Side-chain choices in a nanobody against a lactose repressor

The site on the lactose phosphotransferase system repressor from Actinomycetes posed a problem of mixed chemistry. A tyrosine ring and small nonpolar side chains lay among charged residues and exposed backbone, so a binder had to cover the greasy patches while leaving the polar groups a partner or access to water.

Target sequence: MLPVERHEAIVEAVGTAQAISTDELVRRLGVSAETVRRDLAYLEERGALRRVHGGAAAVADHRPIEPSYSERTMIRHQAKAQLARVAAGLLENGQTVIIDIGTTAVAVAQAIPRAFTGTVITPSLPVAVELADRPGIELLLAGGRVRAGDLACSNAHTKAFFTDVYADIALLGSGGVDAAAGLTDFHLDEIDVRRTIIANSARSYILADSSKLGQVAPYRVCDLSAVNGLITDQNTDPAVAAALEETGGVVMPARPASA

Starting nanobody sequence: QVQLVESGGALVQPGGSLRLSCAASGFTFSKLFMRWYRQAPGKEREWVAGINNRRGATSYEDSVEGRFTISRDDARNTVYLQMNSLKPEDTAVYYCAAILHRGSLNTERYWGQGTQVTVSS

Computed backbone of the complex, before any changes:
Amino acid sequence: MLPVERHEAIVEAVGTAQAISTDELVRRLGVSAETVRRDLAYLEERGALRRVHGGAAAVADHRPIEPSYSERTMIRHQAKAQLARVAAGLLENGQTVIIDIGTTAVAVAQAIPRAFTGTVITPSLPVAVELADRPGIELLLAGGRVRAGDLACSNAHTKAFFTDVYADIALLGSGGVDAAAGLTDFHLDEIDVRRTIIANSARSYILADSSKLGQVAPYRVCDLSAVNGLITDQNTDPAVAAALEETGGVVMPARPASA
Amino acid sequence: QVQLVESGGALVQPGGSLRLSCAASGFTFSKLFMRWYRQAPGKEREWVAGINNRRGATSYEDSVEGRFTISRDDARNTVYLQMNSLKPEDTAVYYCAAILHRGSLNTERYWGQGTQVTVSS
Repeated sequence: MLPVERHEAIVEAVGTAQAISTDELVRRLGVSAETVRRDLAYLEERGALRRVHGGAAAVADHRPIEPSYSERTMIRHQAKAQLARVAAGLLENGQTVIIDIGTTAVAVAQAIPRAFTGTVITPSLPVAVELADRPGIELLLAGGRVRAGDLACSNAHTKAFFTDVYADIALLGSGGVDAAAGLTDFHLDEIDVRRTIIANSARSYILADSSKLGQVAPYRVCDLSAVNGLITDQNTDPAVAAALEETGGVVMPARPASA
Repeated sequence: QVQLVESGGALVQPGGSLRLSCAASGFTFSKLFMRWYRQAPGKEREWVAGINNRRGATSYEDSVEGRFTISRDDARNTVYLQMNSLKPEDTAVYYCAAILHRGSLNTERYWGQGTQVTVSS
């Protein structure tokens, strides 16, 4: 049994039983107690379960599981297009713009006005493909190891690339936006890259539809105080809005008032 | 011109702590990205930590994350590097850098003179 299959089996068993002993996991999986203990330590570090005396228990908080890339492409497609148009409206000619990864980032690339001229930097292959043929855009693709799913680079080479670049504005997605937990996401390797992008951008805006508000993904990116605003498709979660506004950040609705 | 003056470099024992300071002048400090670099003997200068100009978002080189903390005090036009759990491999000249970004990959970088940190028993 591959480790990934074993880890999935452990998480399912803990979730179903709410608590399960090490001995029961040994019996079900047919592996040593030492292997189960290593698996439980690994899974607890990632927030998938909680270790208890002699076993593991389900975590008290529900943690969202990231949908596949294909599913995310289809989920809330119109909302993403609306967010992307607001984000693209923030761009000014001559700027250096960082566009992050994910399906929302592709929507941003698609929404950039044809008249825009400037520099765009991205670790995302689909964003780069969208913009590669734009005559007014100087495109820089941050390299590294491509992760399937989002088709984006996120390793140490990618972080090193962004260490040496600076932007006027960064446009970022998120797996979850919460007043207390801040920005969170699903893939640990992407966290370091995203933190570097935010640190090297004069302004950073998070694009997150309402399904992401109040959600906490497994890995923390930063506090809400680290970003300049949130672009969302409706009135935001009041707690999220208050947390942003306390530090001078703004909430920007995807549908401005009729004019 | 942006001018930078580092201070606080010293000889410390392994496991010790040290705080570096960098005072900036000659530009609006709140518009500057501030960074620390270091250069060990015989090596290239390497990035250590960065802090953005408004929100205080930070990033760190992997080997120092959890041990070093960059911070800024806009009222004093100063950036700090708190270094804890120092190791002999942290021995280097530490440089403060200020980054002024003017768009379209037009980035100006200003350096301080450097301050020596030595970690030895």

All structures and effects on binding were computed, and none was tested experimentally. Residues are numbered sequentially along each chain, without an antibody numbering scheme, and CDR1, CDR2 and CDR3 are the nanobody's binding loops. Each step made one substitution in the parent sequence, meaning the best design up to that point, and only a predicted improvement was carried forward.

Step 1. The binder carrying Ile99 to Gln, in CDR3, was predicted to bind far worse than the parent sequence. Isoleucine had rested against the target's Tyr166, whereas the variant could not be placed reliably on the target. A polar amide was probably a poor replacement for hydrocarbon beside that ring.

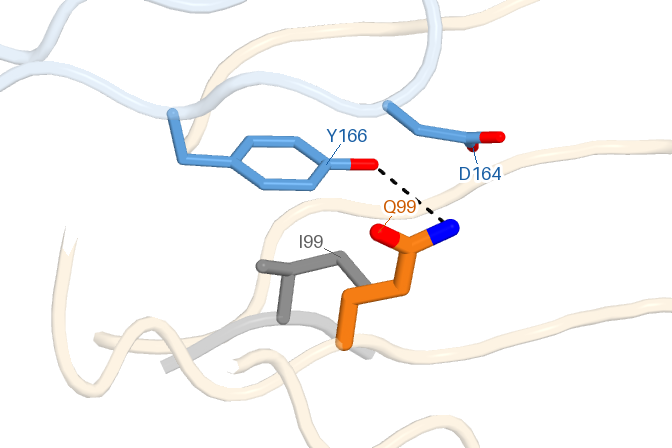
Ile99 to Gln beside target Asp164 and Tyr166, with the old side chain in gray, the new one in orange and target residues in blue. Here and below, any dashes link polar atoms that lie close in one sampled model; the discussion ignores those that don't recur across predictions.

Step 2. The substitution was Ser59 to Gly, in CDR2, and the modeled hold on the target became far looser. Serine had lain against target Thr196, and no dependable binding arrangement emerged without it. Glycine may have both removed that contact and made the local backbone too mobile.

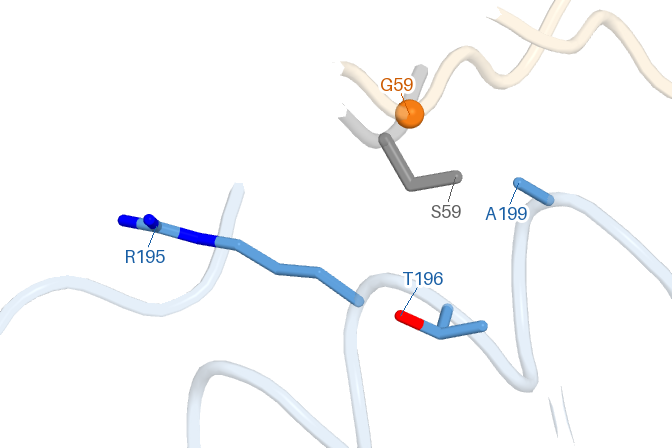
Ser59 to Gly, with target Arg195, Thr196 and Ala199.

Step 3. Phe33 to Leu, in CDR1, gave what was expected to be a much worse binder. The phenyl ring had spanned target Tyr166 and the stretch from Ala199 to Ala202, but the variant's position was uncertain. Leucine is also hydrophobic, which suggested that the breadth and flatness of the ring mattered.

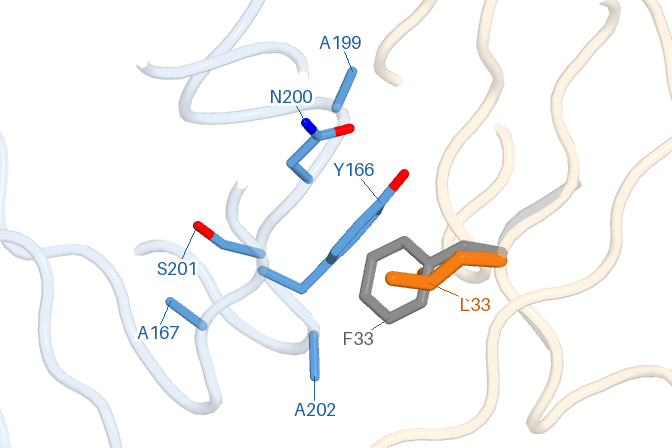
Phe33 to Leu, laid onto the parent's pose, with target Tyr166, Ala167 and Ala199 through Ala202.

Step 4. Ser104 to Gly, when placed in CDR3, shifted predicted binding favorably. Serine had hydrogen-bonded to target Gly94 and Thr96, and glycine kept only the backbone bond to Thr96. The binder's His101 also lost contact with target Ala167, and its Leu105 lost a backbone bond to target Thr96. These losses did not explain the gain, although glycine may have let the loop relax. Gly104 was carried forward.

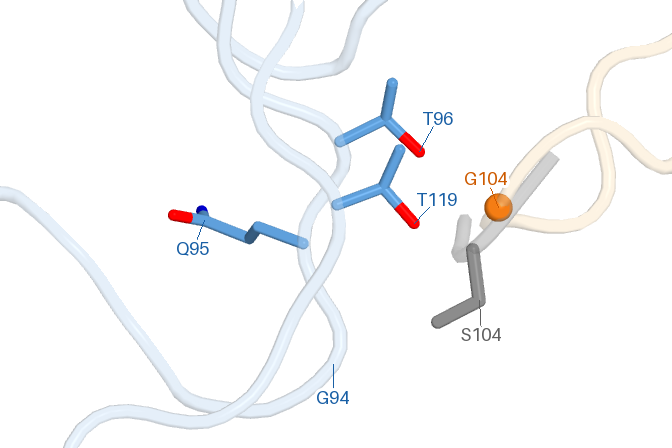
Ser104 to Gly, with target Gly94, Gln95, Thr96 and Thr119.

Step 5. With Arg35 to His included in CDR1, the binder was predicted to outbind the parent sequence by a wide margin. Histidine gave up arginine's salt bridge with target Asp164 and its hydrogen bond to the backbone of target Thr163, but still touched and hydrogen-bonded to target Tyr166. A compact ring may have served that tyrosine without the cost of confining a long, charged side chain. His35 joined the parent sequence.

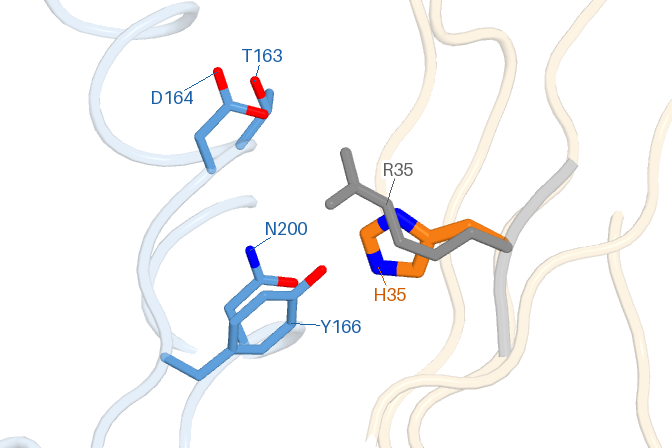
Arg35 to His, with target Thr163, Asp164, Tyr166 and Asn200.

Step 6. The variant carrying Asn53 to Pro, in CDR2, fell far short of the parent sequence in computed binding. Proline pressed against target Ala202, which asparagine had only grazed, and the binder's Arg55 gained hydrogen bonds to the target backbone. However, binder His35 lost its packing against target Tyr166, as did binder Trp47 against target Thr163. The rigid proline may have reshaped its loop at the expense of the wider fit.

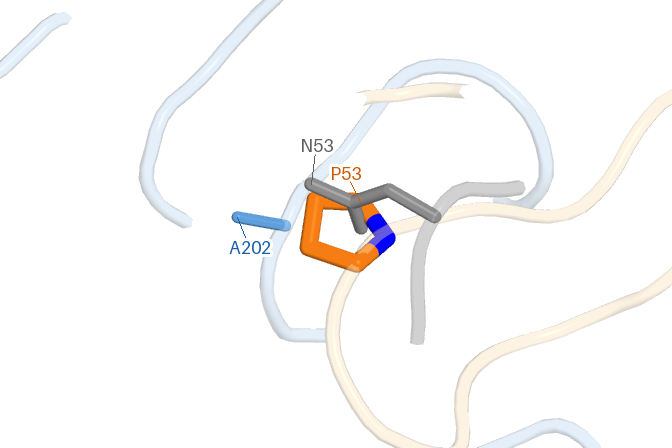
Asn53 to Pro, with target Ala202.

Step 7. The substitution was Leu105 to Asp, in CDR3, and the predicted grip was much weaker. Leucine had nestled against target Thr119 and Leu140, while the variant found no convincing placement. A carboxylate is costly to strip of water, and this largely nonpolar patch, with the target's acidic Glu138 nearby, probably offered little in return.

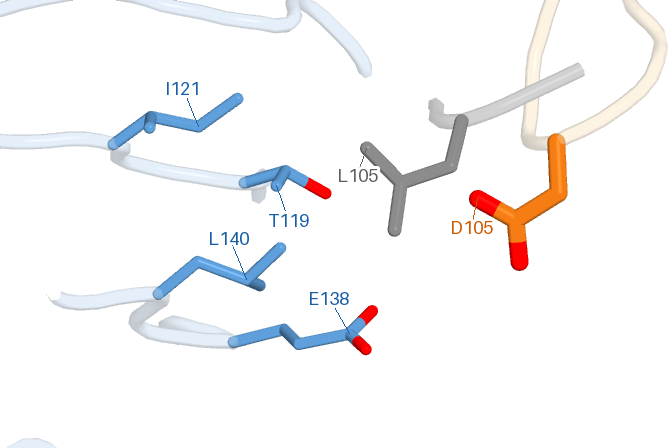
Leu105 to Asp, laid onto the parent's pose, with target Thr119, Ile121, Glu138 and Leu140.

Step 8. Phe33 to Val yielded a far poorer binder by prediction. The modeled complex was too uncertain to show what replaced the ring's contacts with target Tyr166 and Ala199 through Ala202. Valine, shorter still than leucine, presumably could not bridge those surfaces.

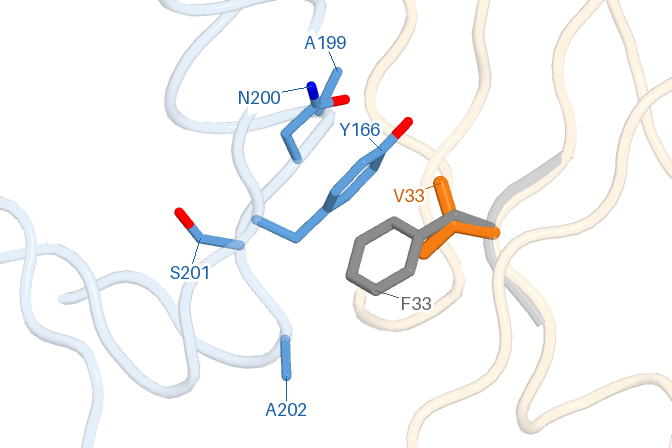
Phe33 to Val, laid onto the parent's pose, with target Tyr166 and Ala199 through Ala202.

Step 9. Gly104 to Thr, when introduced into the parent sequence, shifted computed binding unfavorably. Glycine's backbone hydrogen bond to target Thr96 gave way to a glancing contact. Since both serine and threonine ranked below glycine, this part of the loop seemed to fit best without a side chain.

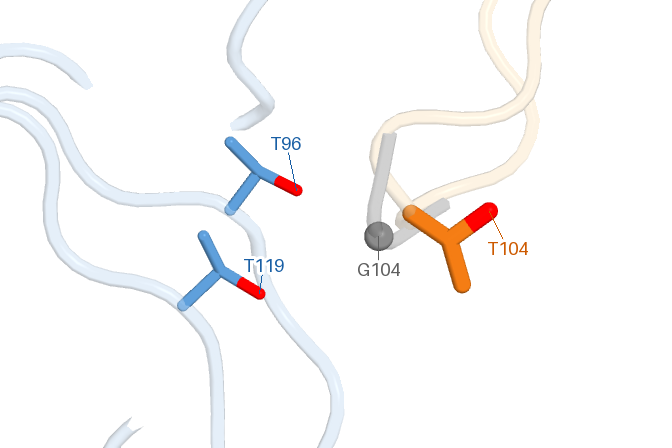
Gly104 to Thr, with target Thr96 and Thr119.

Step 10. With Arg54 to Gly in CDR2, the binder was expected to outbind the parent sequence. Arginine had leaned on target Ala202, which glycine scarcely reached, but the neighboring binder residue Arg55 gained a hydrogen bond to target Thr247. Less bulk or a freer backbone may have helped that neighbor settle. Gly54 was retained.

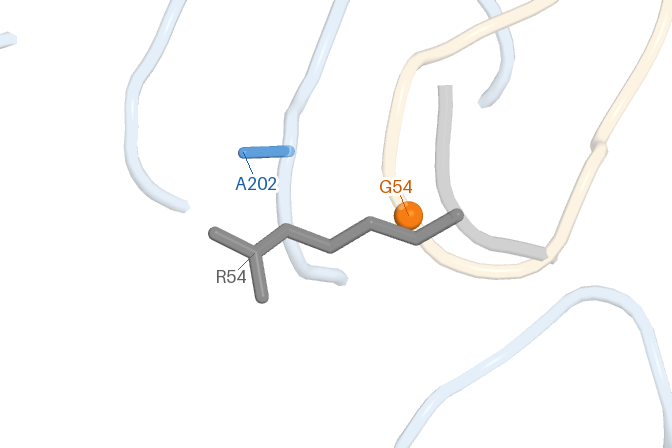
Arg54 to Gly, with target Ala202.

Step 11. The binder carrying Ser59 to Tyr greatly underperformed the parent sequence in predicted binding. The residue's contact moved from target Thr196 to Ala199, and the whole nanobody shifted. Although binder Arg55 gained packing against target Thr247, binder His35 and Trp47 lost packing contacts, and binder Asn52 lost its backbone bond to target Ala199. Taken with the glycine result, this suggested a space suited to a small side chain.

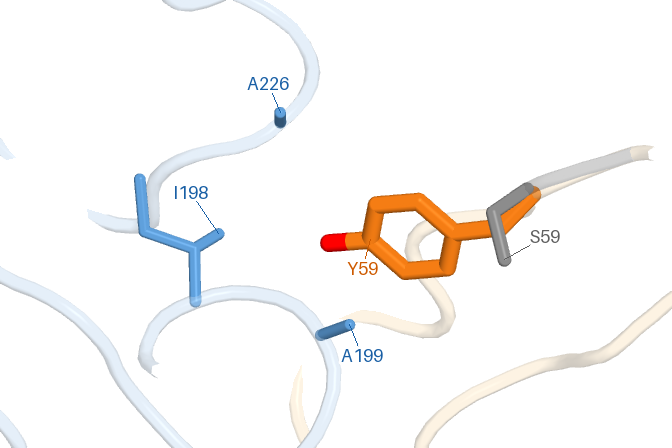
Ser59 to Tyr, with the old binder laid onto the new pose beside target Ile198, Ala199 and Ala226.

Step 12. The substitution was Phe33 to Arg, and the computed hold loosened sharply. Phenylalanine had been seated against target Tyr166 and Asn200 through Ala202, and the variant gave no trustworthy complex. Arginine had ample reach, so length alone apparently could not replace an uncharged aromatic face.

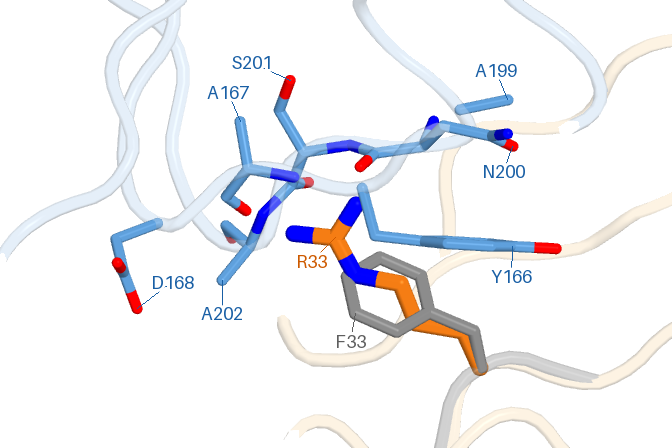
Phe33 to Arg, laid onto the parent's pose, with target Tyr166 through Asp168 and Ala199 through Ala202.

Step 13. His101 to Phe, in CDR3, was predicted to be roughly neutral. Histidine had touched target Tyr166, and phenylalanine extended that contact to target Thr96, Ala167 and Asp168. Meanwhile, binder Arg109 lost its hydrogen bond to target Tyr166, so gain and loss may have canceled. The parent sequence kept His101.

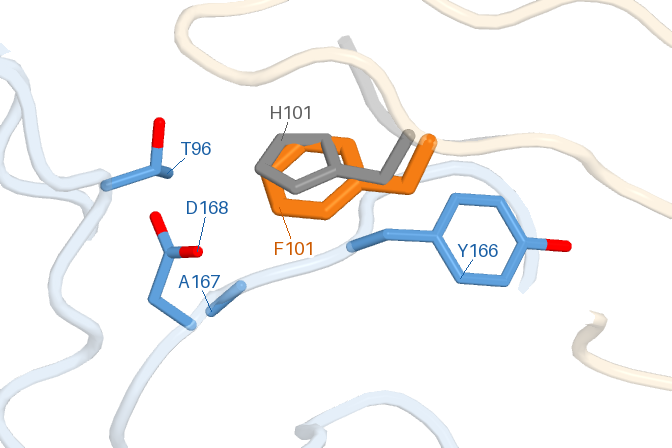
His101 to Phe, with target Thr96, Tyr166, Ala167 and Asp168.

Step 14. His35 to Phe, when placed in the parent sequence, weakened modeled binding greatly. Phenylalanine still met target Tyr166 and also reached target Asn200, but could not form histidine's hydrogen bond to the tyrosine. The missing bond, the larger ring or both probably accounted for the decline.

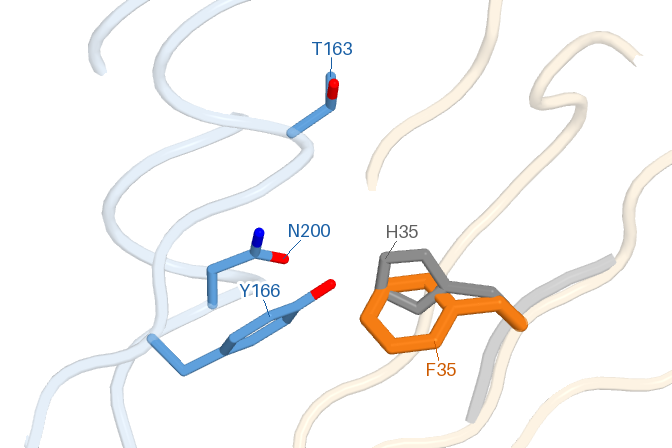
His35 to Phe, with target Thr163, Tyr166 and Asn200.

Step 15. With Arg55 to Lys in CDR2, predicted binding tracked the parent sequence closely. Lysine preserved the packing along target Ala226 through Asn228 and the hydrogen bond to the backbone of target Thr247. It lost arginine's bonds to that threonine's side chain and to the backbone of target Ser225 and Val227. A long, positive side chain thus seemed sufficient, and Arg55 stayed.

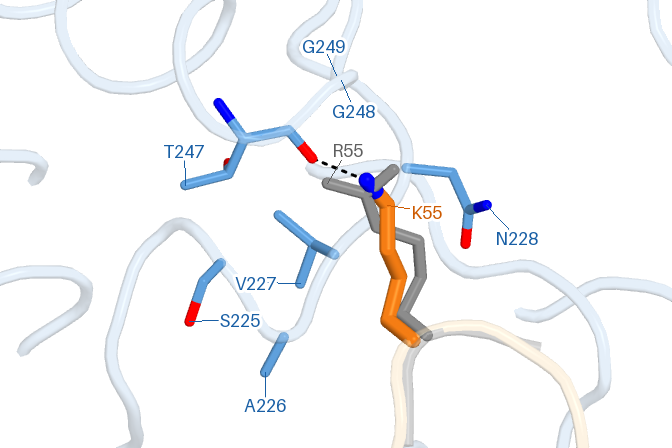
Arg55 to Lys, with target Ser225 through Asn228 and Thr247 through Gly249.

Step 16. The substitution was Arg109 to Glu, in CDR3, and the expected hold became far weaker. Arginine had formed a salt bridge with target Asp164 and a hydrogen bond to target Tyr166, whereas the variant's placement was unresolved. Reversing the charge likely turned attraction to the aspartate into repulsion.

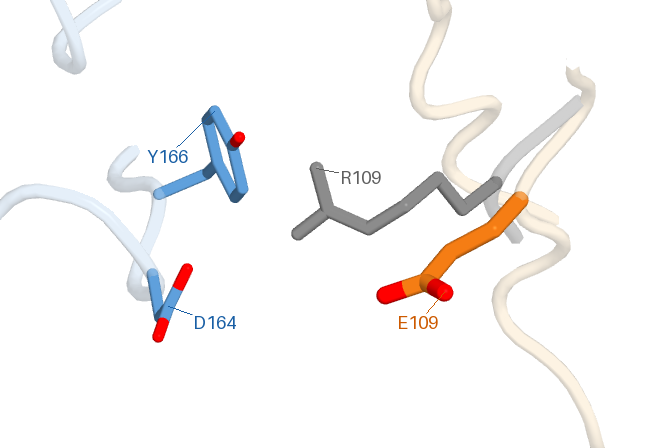
Arg109 to Glu, laid onto the parent's pose, with target Asp164 and Tyr166.

Step 17. His35 to Tyr produced what was predicted to be a much worse binder. The new ring stayed against target Tyr166, but hydrogen-bonded to target Asn200 instead. A polar group on a larger ring apparently could not reproduce histidine's fit.

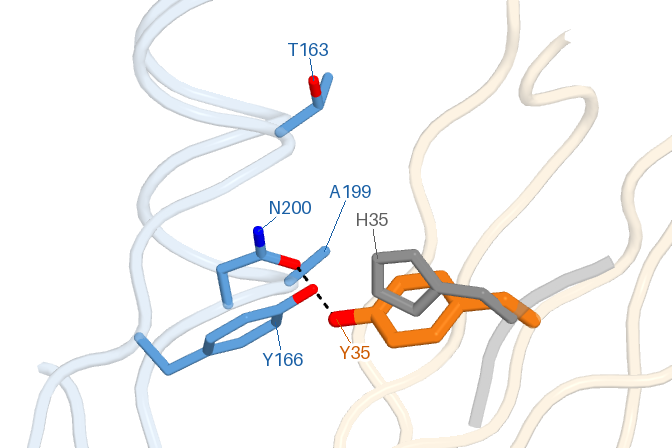
His35 to Tyr, with target Thr163, Tyr166, Ala199 and Asn200.

The best design of the series combined Arg35 to His, Arg54 to Gly and Ser104 to Gly. It was predicted to bind far better than the starting nanobody, and its interface was modeled with confidence.

Final sequence: QVQLVESGGALVQPGGSLRLSCAASGFTFSKLFMHWYRQAPGKEREWVAGINNGRGATSYEDSVEGRFTISRDDARNTVYLQMNSLKPEDTAVYYCAAILHRGGLNTERYWGQGTQVTVSS

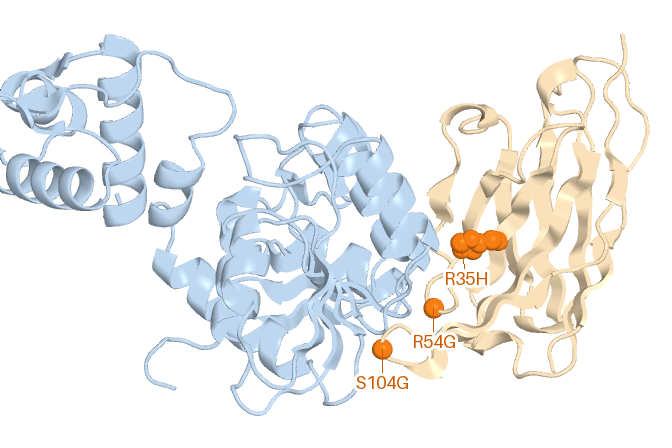
The whole final complex, with the target in pale blue, the binder in pale orange and the side chains that differ from the start as orange spheres.

Overall, the predictions favored a binder that surrounded the target's Tyr166. At binder position 33 they preferred phenylalanine to aliphatic or charged replacements, and at 35 a compact histidine that hydrogen-bonded to the tyrosine. Nonpolar Ile99 on the binder lay against the same residue, as did either histidine or phenylalanine at 101, while its positive Arg109 also paired with target Asp164.

Farther out, the models favored leucine at binder position 105 against target Thr119 and Leu140, a small serine at 59 against target Thr196, and arginine or lysine at 55 reaching the backbone of target Thr247. Glycine was preferred at binder positions 54 and 104. The choices to avoid in the binder, by prediction, were negative charge at 105 or 109, glutamine at 99, proline at 53, larger side chains at 35, threonine at 104, and either glycine or a bulky ring at 59. Added contacts alone were a poor guide, since the preferred side chains sometimes touched less of the target than those they replaced.